Side-Chain Substitutions in a Minibinder for a Thermicanus DUF2507 Protein

The target is a DUF2507 domain-containing protein from Thermicanus.

Target sequence: MSQSLIWFRTEVIPLFLEEYEAPLLYWIGKEIAKREKLNDFISLRLYFEKKGLGRLSIKKKEKDHILLLLHDSPTSSASAASVGTFSLECGLVTYAMEELFQQKGEGSVHWTDTQSESPSLEIKVAFLK

Starting binder sequence: DEEEEEEELELSFSFDEDKQEIFEKAIGLLYDKARDLFYYLIENPDELSEEEIEEAMMELSLAIQFMIFLMNIYIRIKRSASSQ

In silico complex, binder last:
């Protein structure tokens, strides 16, 4: 991912979208995943690799939620990045997991331990009902 | 041991928020920003440095491009909703 794309995501988008950044990116991510037919983990992971978004792995799968880790995201190293920046990835993951498990879910994203190898993100999809 | 500089460590999204309203509001915000940048450039031609002009022009271009991008997605969302 180029330095200009990282700048765009971490500095430009927040400047222009303000409080709408997070929900808009989340919904855009879900719409993209729908259009690209990201209907399972393998297709989702391949899409992330193809677009240079980072490397996804499944951390834990439970009946009422699934936890994923995003590693090696070029955007996560940017000083201006915030958890809201990754609403796009959260939307992509949420849609794919909803399709895989055929159940509506709510996505959330947070920083994991930043002291290990490199900063990474945890994306949680909590299934309704 | 918490970071006071971190505004938010976790963000959660509710399902079934009105996606059309979110897109409409974001497009409106971008339009307002583009309009304000345009007037900023027109009303202050001799008061702005070359650097300020170049930055404002770039921001205006990005706002317009992003607005067009969102409009294209919004149109698809609206067509899907009306077909149900």
């Amino acid at each position: 991912m180029s330095q200009s794309l990282i700048w765009f995501r971490t500095e430009v988008i927040p400047l222009f979208l303000e409080e709408y950044e997070a929900p808009l990116l989340y919904w855009i991510g879900k719409e993209i995943a729908k259009r690209e037919k990201l209907n399972d983990f393998i297709s989702l992971r391949l899409y992330f690799e193809k677009k240079g978004l980072g490397r996804l792995s499944i951390k834990k799968k439970e009946k009422d939620h699934i936890l994923l880790l995003l590693h090696d995201s070029p955007t996560s190293s940017a000083s201006a990045a915030s958890v809201g920046t990754f609403s796009l990835e959260c939307g992509l993951v949420t849609y794919a997991m909803e399709e895989l498990f055929q159940q509506k879910g709510e996505g959330s994203v947070h920083w994991t331990d930043t002291q290990s190898e490199s900063p990474s993100l945890e994306i949680k999809v909590a299934f309704l009902k | 041991d918490e970071e006071e500089e971190e505004e938010e460590l976790e963000l959660s999204f509710s399902f079934d928020e009105d996606k059309q309203e979110i897109f409409e509001k974001a497009i409106g915000l971008l339009y307002d920003k583009a309009r304000d940048l345009f007037y900023y450039l027109i009303e202050n031609p001799d008061e702005l440095s070359e650097e300020e002009i170049e930055e404002a022009m770039m921001e205006l271009s990005l706002a317009i491009q992003f607005m067009i991008f969102l409009m294209n997605i919004y149109i698809r969302i609206k067509r899907s909703a009306s077909s149900q």

All structures and outcomes here are computed, so a prediction rather than an assay decides how each variant fares.

(1) Given p.Glu59Ser and p.Phe69Ala, the variant is expected to fall short of the starting design in binding the target. Both substitutions shorten side chains in the binder's second helix, removing a charge and an aromatic ring. Neither design has a reliable placement on the target, so contacts cannot explain the difference. The starting design remains the current lead.

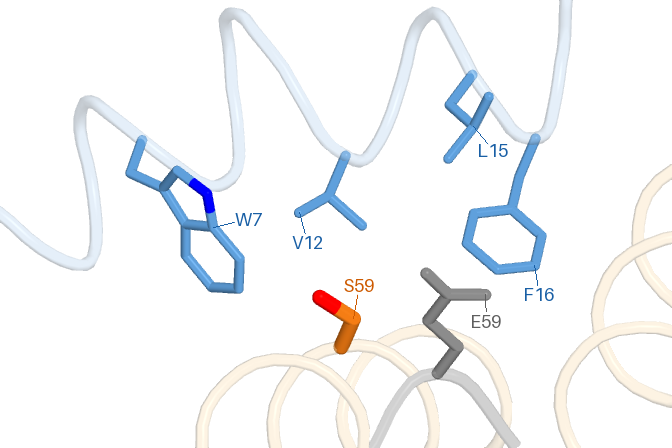
Close-up of p.Glu59Ser with target Trp7, Val12, Leu15 and Phe16; in close-ups the old side chain is gray, the new one orange and the target's residues blue. Only one of the repeated predictions is pictured each time, with dashes for its possible hydrogen bonds; the text goes by what most predictions agree on, which may be fewer bonds.

(2) With p.Ala63Val introduced, the predicted affinity falls. Valine adds bulk to the second helix and is a poorer helix former than alanine. Either property could matter, but the binding geometry remains uncertain, and alanine is kept.

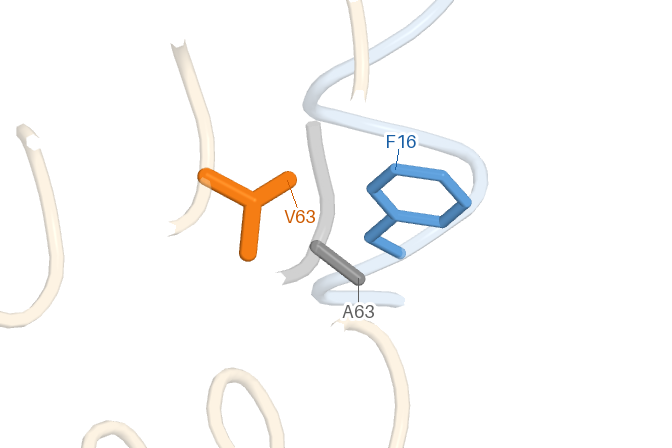
Close-up of p.Ala63Val with target Phe16.

(3) Introduced into the binder, p.Lys33His compromises the modelled affinity. A long, positively charged side chain in the first helix becomes a shorter, mostly neutral ring. With no dependable model of the complex, the loss cannot be traced to a contact.

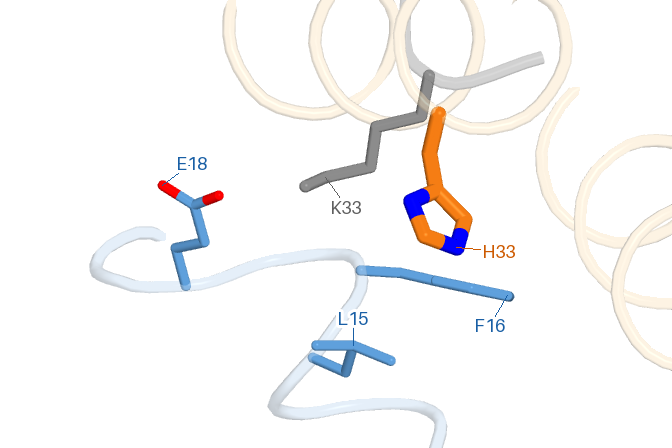
Close-up of p.Lys33His with target Leu15, Phe16 and Glu18.

(4) For the variant with p.Glu6Arg and p.Phe66His, computed affinity drops relative to the current lead. One substitution reverses a charge in the binder's N-terminal loop, and the other makes a ring in the second helix more polar. The placement is still unresolved, and neither is retained.

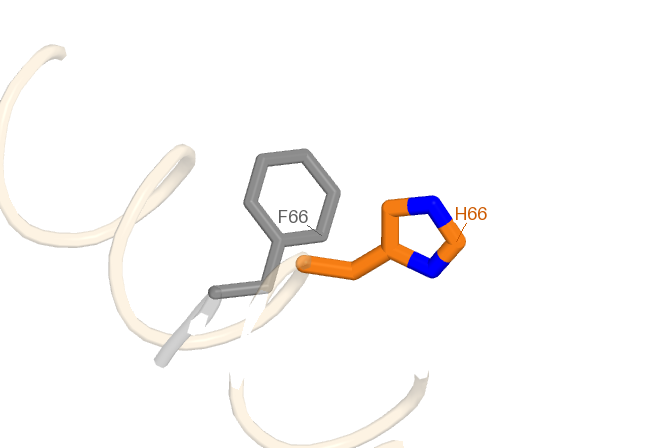
Close-up of p.Phe66His, with the old binder laid onto the new pose and no target residue near enough to draw.

(5) Given p.Phe13Leu and p.Ser14Tyr, the variant is expected to bind less well than the current lead. The binder's strand loses an aromatic ring while the adjoining loop gains one. No trustworthy contacts are available to explain the result.

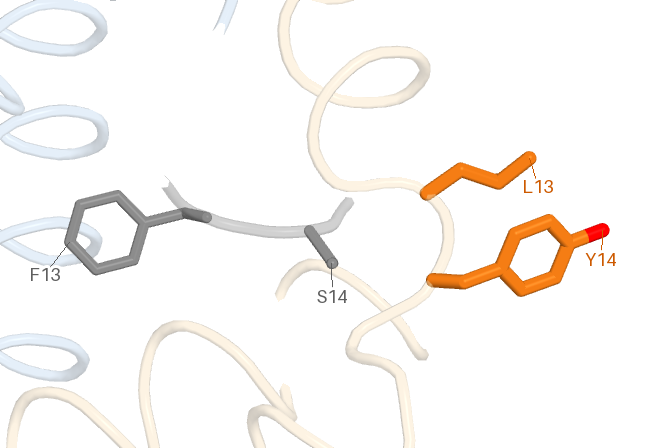
Close-up of p.Phe13Leu and p.Ser14Tyr, with the old binder laid onto the new pose and no target residue within range.

(6) With p.Leu11Pro and p.Phe13Tyr introduced, the predicted affinity decreases. Both lie in the binder's strand, where proline removes a backbone hydrogen-bond donor and tyrosine adds a hydroxyl. Proline generally suits strands poorly, though without a settled complex this is only a possible cause. The starting design stays the current lead.

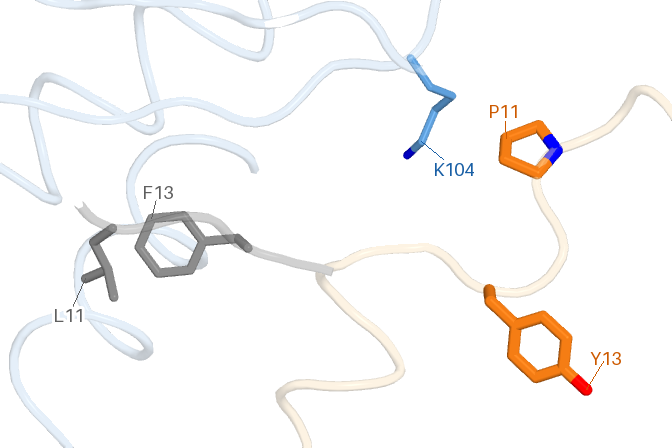
Close-up of p.Phe13Tyr and p.Leu11Pro with target Lys104, the old binder laid onto the new pose.

(7) Introduced into the binder, p.Ser80Asp improves the modelled affinity. The complex now takes a defined arrangement, with binder Asp80, near the end of the second helix, close to target Glu31. Like charges repel, so this contact does not explain the gain, although the same target helix carries a potential partner in Lys34. This variant becomes the current lead.

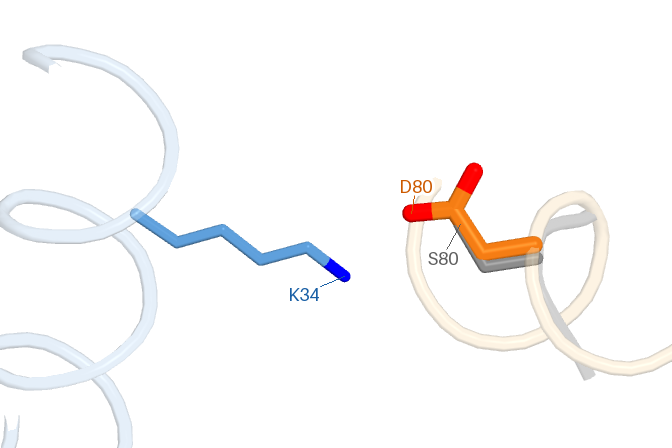
Close-up of p.Ser80Asp with target Lys34.

(8) For the variant with p.Asp18Glu and p.Phe69Val, computed affinity falls sharply. In the current lead, binder Asp18 sits in a loop with no lasting target contact, while Phe69 grazes target Ile28. After the substitutions, the binder has no reliable placement. The ring may matter more than its light contact suggests, as variant 1 also removes it and loses ground, but neither variant isolates it. Both substitutions are discarded.

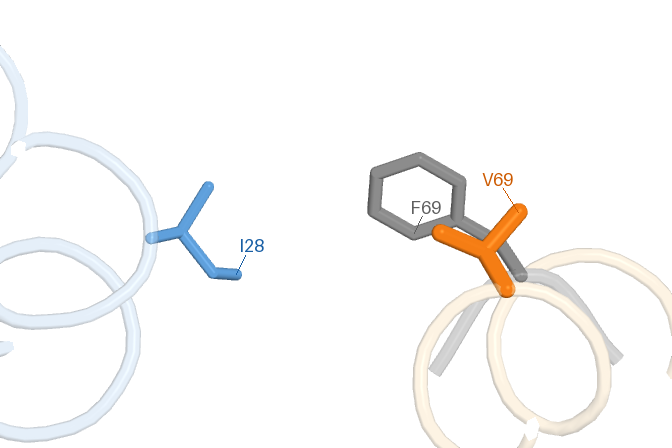
Close-up of p.Phe69Val with target Ile28.

(9) Given p.Asp36Ser and p.Glu59Tyr, the variant is expected to surpass the current lead in binding the target. Binder position 36, in the first helix, makes no persistent contact in either form. Glu59 only brushes target Phe16, whereas Tyr59 rests against both Trp7 and Phe16, and binder Met58 now also reaches Trp7. An aromatic ring plausibly suits this nonpolar patch better than a carboxylate, though the two substitutions are not tested apart. Both are carried forward.

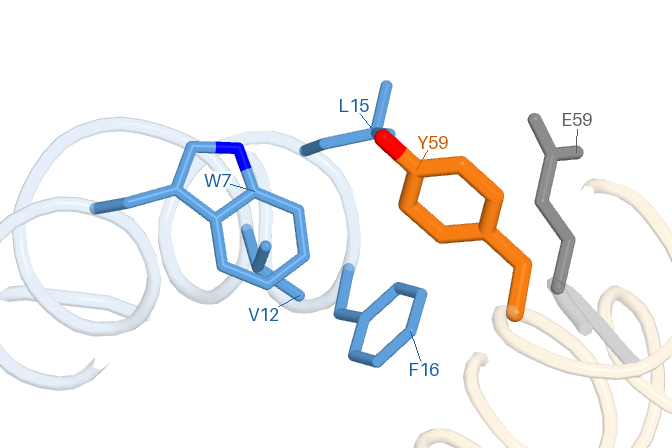
Close-up of p.Glu59Tyr with target Trp7, Val12, Leu15 and Phe16.

(10) With p.Phe15Glu and p.Leu70Val introduced, the predicted affinity rises greatly. Binder Phe15, in the loop after the strand, lies against target Pro23 and Tyr26. Glu15 instead forms a salt bridge with target Lys30 and a hydrogen bond involving the backbone with target Glu106, despite the like charge of target Glu98 nearby. Binder position 70 packs against target Leu24 as either leucine or valine. The new polar contacts may fix the loop in place, but the gain belongs to the pair, and both enter the current lead.

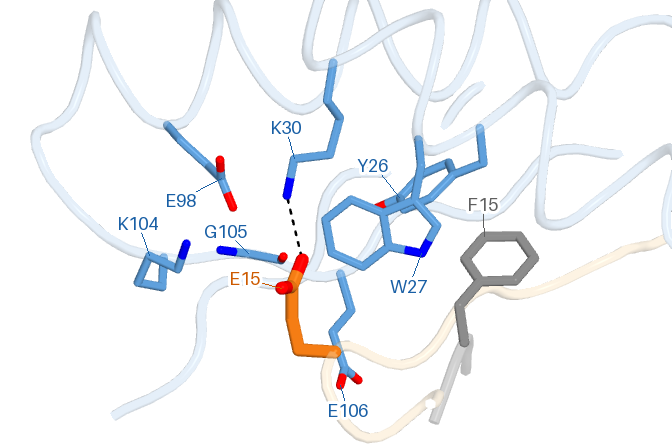
Close-up of p.Phe15Glu with target residues including Tyr26, Lys30, Glu98 and Glu106, the old binder laid onto the new pose.

(11) Introduced together, p.Leu11Ala and p.Ile73Lys weaken the modelled affinity. Binder Ala11 keeps the strand's backbone hydrogen bond to target Val109 but loses leucine's packing against Val83. In the second helix, Lys73 still touches target Ile28, but gives up isoleucine's contact with Glu31 and brings a positive charge near Arg35. Lost packing and repulsion could each contribute, and the current lead stands.

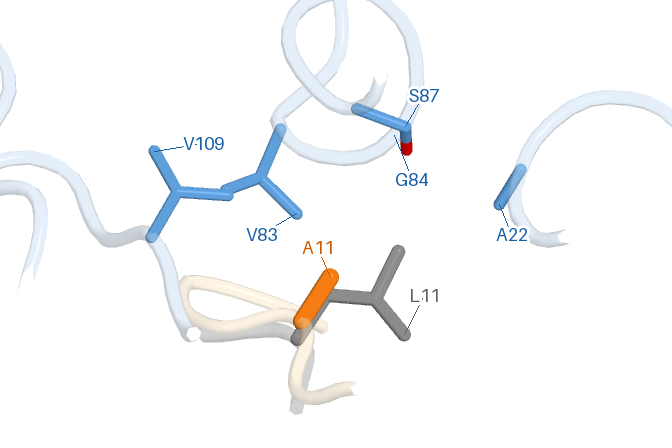
Close-up of p.Leu11Ala with target residues including Val83, Ser87 and Val109.

(12) For the p.Leu30Ile variant, computed affinity stays about level. In the binder's first helix, Leu30 contacts target Phe16 and Leu17, while Ile30 reaches only Leu17. Binder Tyr59 also loses Phe16, but binder Lys33 gains a hydrogen bond to the backbone of target Leu15 and packs against Glu18. These shifts may offset one another, and leucine is kept.

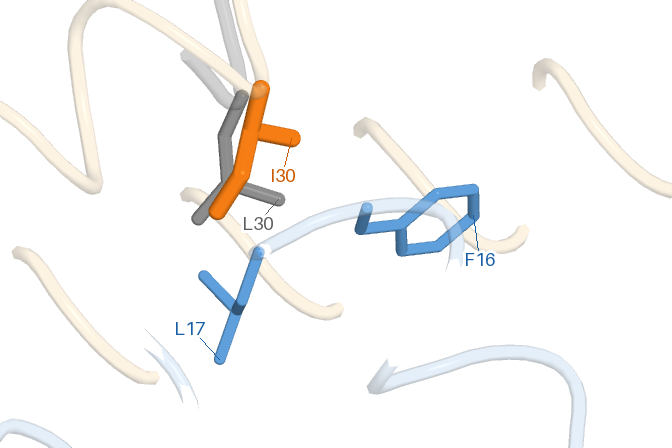
Close-up of p.Leu30Ile with target Phe16 and Leu17.

(13) Given p.Ala63Gly, the variant is expected to fall short of the current lead in binding. The methyl group of binder Ala63 sits against target Phe16, which glycine scarcely reaches. Binder Tyr59 and Leu62 lose that ring too. New contacts from binder Glu15, Leu29 and Lys33, to target Leu128, Phe16 and Leu15 respectively, apparently do not compensate. Since valine also fares worse in variant 2, alanine seems to offer a suitable size along with helix stability, and it stays.

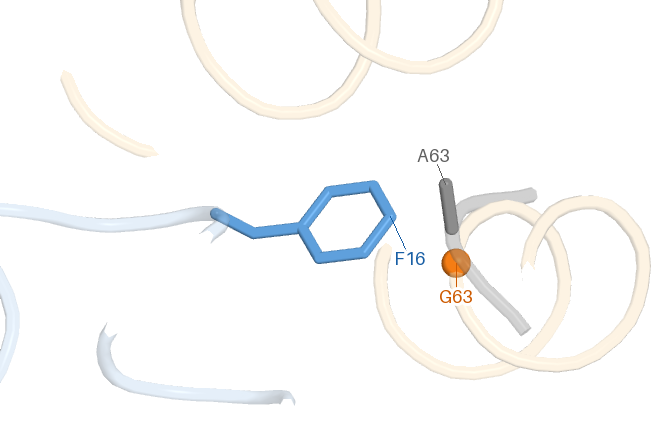
Close-up of p.Ala63Gly with target Phe16.

(14) With p.Ala26Ile and p.Phe66Met introduced, the predicted affinity falls steeply. Binder Ile26 keeps alanine's contact with target Leu24 and adds Tyr20, while Met66 keeps phenylalanine's contacts with target Phe8, Ile13 and Leu17 and adds Phe16. Elsewhere, however, binder Ile22, Phe23 and Tyr59 lose target Leu24, Ile28 and Val12, respectively. Extra bulk at position 26 may push the helices out of their close fit, though this substitution is not tested alone. Neither is retained.

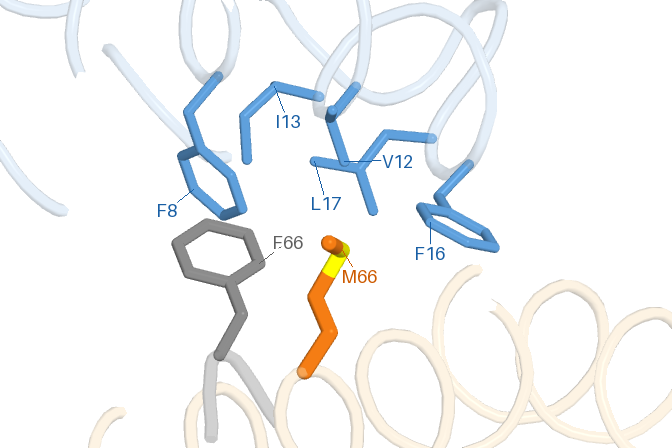
Close-up of p.Phe66Met with target Phe8, Val12, Ile13, Phe16 and Leu17.

(15) Introduced together, p.Glu3Thr and p.Asp18Glu roughly conserve the modelled affinity. Neither loop position holds a steady target contact before or after. Binder Glu15 gains packing with target Trp27 and a salt bridge to Lys104, while binder Glu10 and Phe13 lose target His110 and Ala22, and Leu11 loses its backbone bond to target Val109. The current lead is unchanged. Tolerance of p.Asp18Glu here points toward p.Phe69Val as the liability in variant 8, although the backgrounds differ.

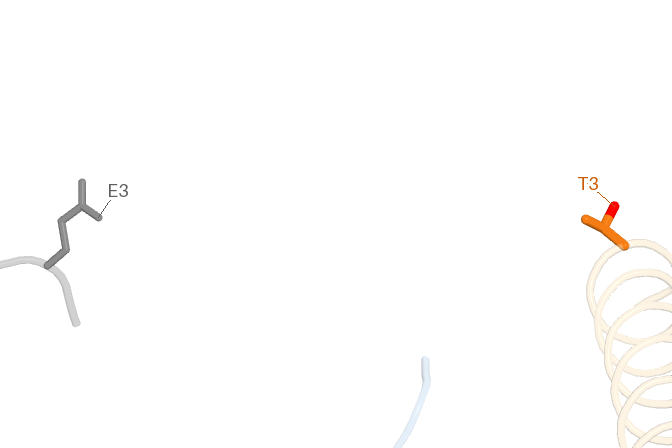
Close-up of p.Glu3Thr, with the old binder laid onto the new pose and no target residue near enough to draw.

(16) For the variant with p.Glu2Leu and p.Ile75Val, computed affinity holds about steady. Binder position 2, in the N-terminal loop, and position 75, in the second helix, form no stable target contact with either side chain, which probably explains the tolerance. Neither substitution is adopted.

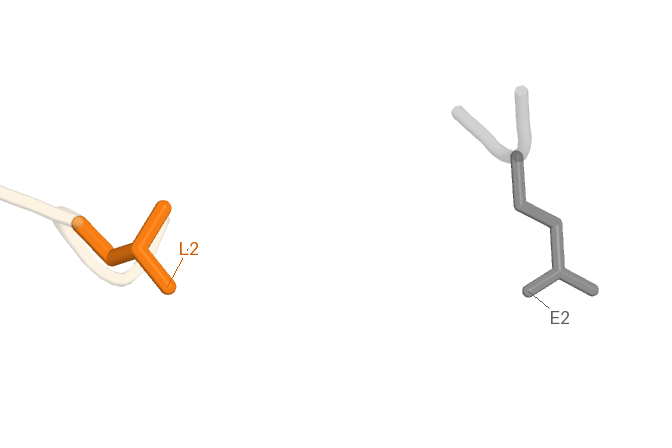
Close-up of p.Glu2Leu, with the old binder laid onto the new pose and no target residue within range.

(17) Given p.Ile22Thr and p.Phe66Leu, the variant is expected to roughly equal the current lead in binding. Binder Thr22, branched like isoleucine, preserves the packing against target Pro23 and Leu24. Leu66 keeps target Ile13 but loses Phe8 and Leu17, at no evident net cost. The ring at position 66 thus seems dispensable here, which casts further suspicion on p.Ala26Ile in variant 14. The current lead is kept.

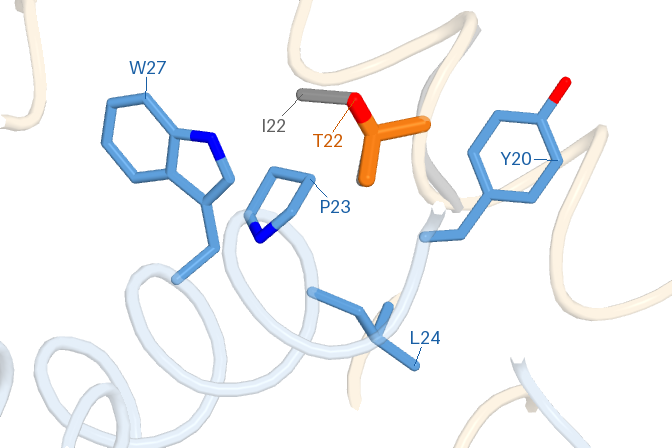
Close-up of p.Ile22Thr with target Tyr20, Pro23, Leu24 and Trp27.

The best design overall is variant 10, which carries p.Phe15Glu, p.Asp36Ser, p.Glu59Tyr, p.Leu70Val and p.Ser80Asp. It is predicted to bind far better than the starting design, with a confidently modelled interface.

Final binder sequence: DEEEEEEELELSFSEDEDKQEIFEKAIGLLYDKARSLFYYLIENPDELSEEEIEEAMMYLSLAIQFMIFVMNIYIRIKRDASSQ

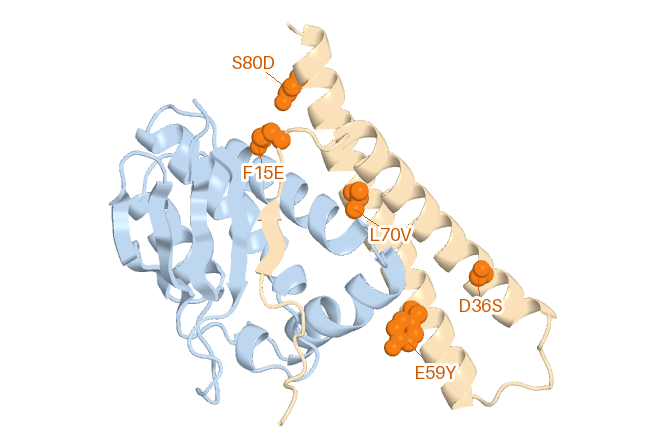
The whole final complex, with the target pale blue, the binder pale orange and side chains that differ from the start shown as orange spheres.

The predictions favor a binder that covers the target's nonpolar helical surface with two helices. Binder Met58, Tyr59, Leu62, Ala63 and Phe66, with Leu29 and Leu30, cover the patch formed by target Trp7, Phe8, Val12, Ile13, Phe16 and Leu17. An aromatic residue appears to suit position 59 and alanine position 63, while position 66 accepts leucine in the pairing tested. Binder Ile22, Phe23, Ala26, Phe69, Val70 and Ile73 meet target Pro23, Leu24, Trp27 and Ile28. These positions are best kept largely nonpolar, probably with a small side chain at 26 and a large one at 69.

The models also favor a binder strand that pairs with the target's, joining the backbones of binder Leu9, Leu11 and Phe13 to target Trp111, Val109 and Gly107. Sizeable hydrophobic side chains seem useful here, with Leu11 against target Val83 and Phe13 among target Ala22, Pro23, Tyr26, Ser87 and Cys90. Around these surfaces, binder Glu15, Lys33 and Asp80 form salt bridges with target Lys30, Glu18 and Lys34, respectively.

The predictions argue against glycine or valine at binder position 63 and histidine at 33. On the less direct evidence of paired substitutions, they also discourage proline or alanine at 11, replacing Phe13, added bulk at 26, shrinking Phe69, and a positive charge at 73 beside target Arg35.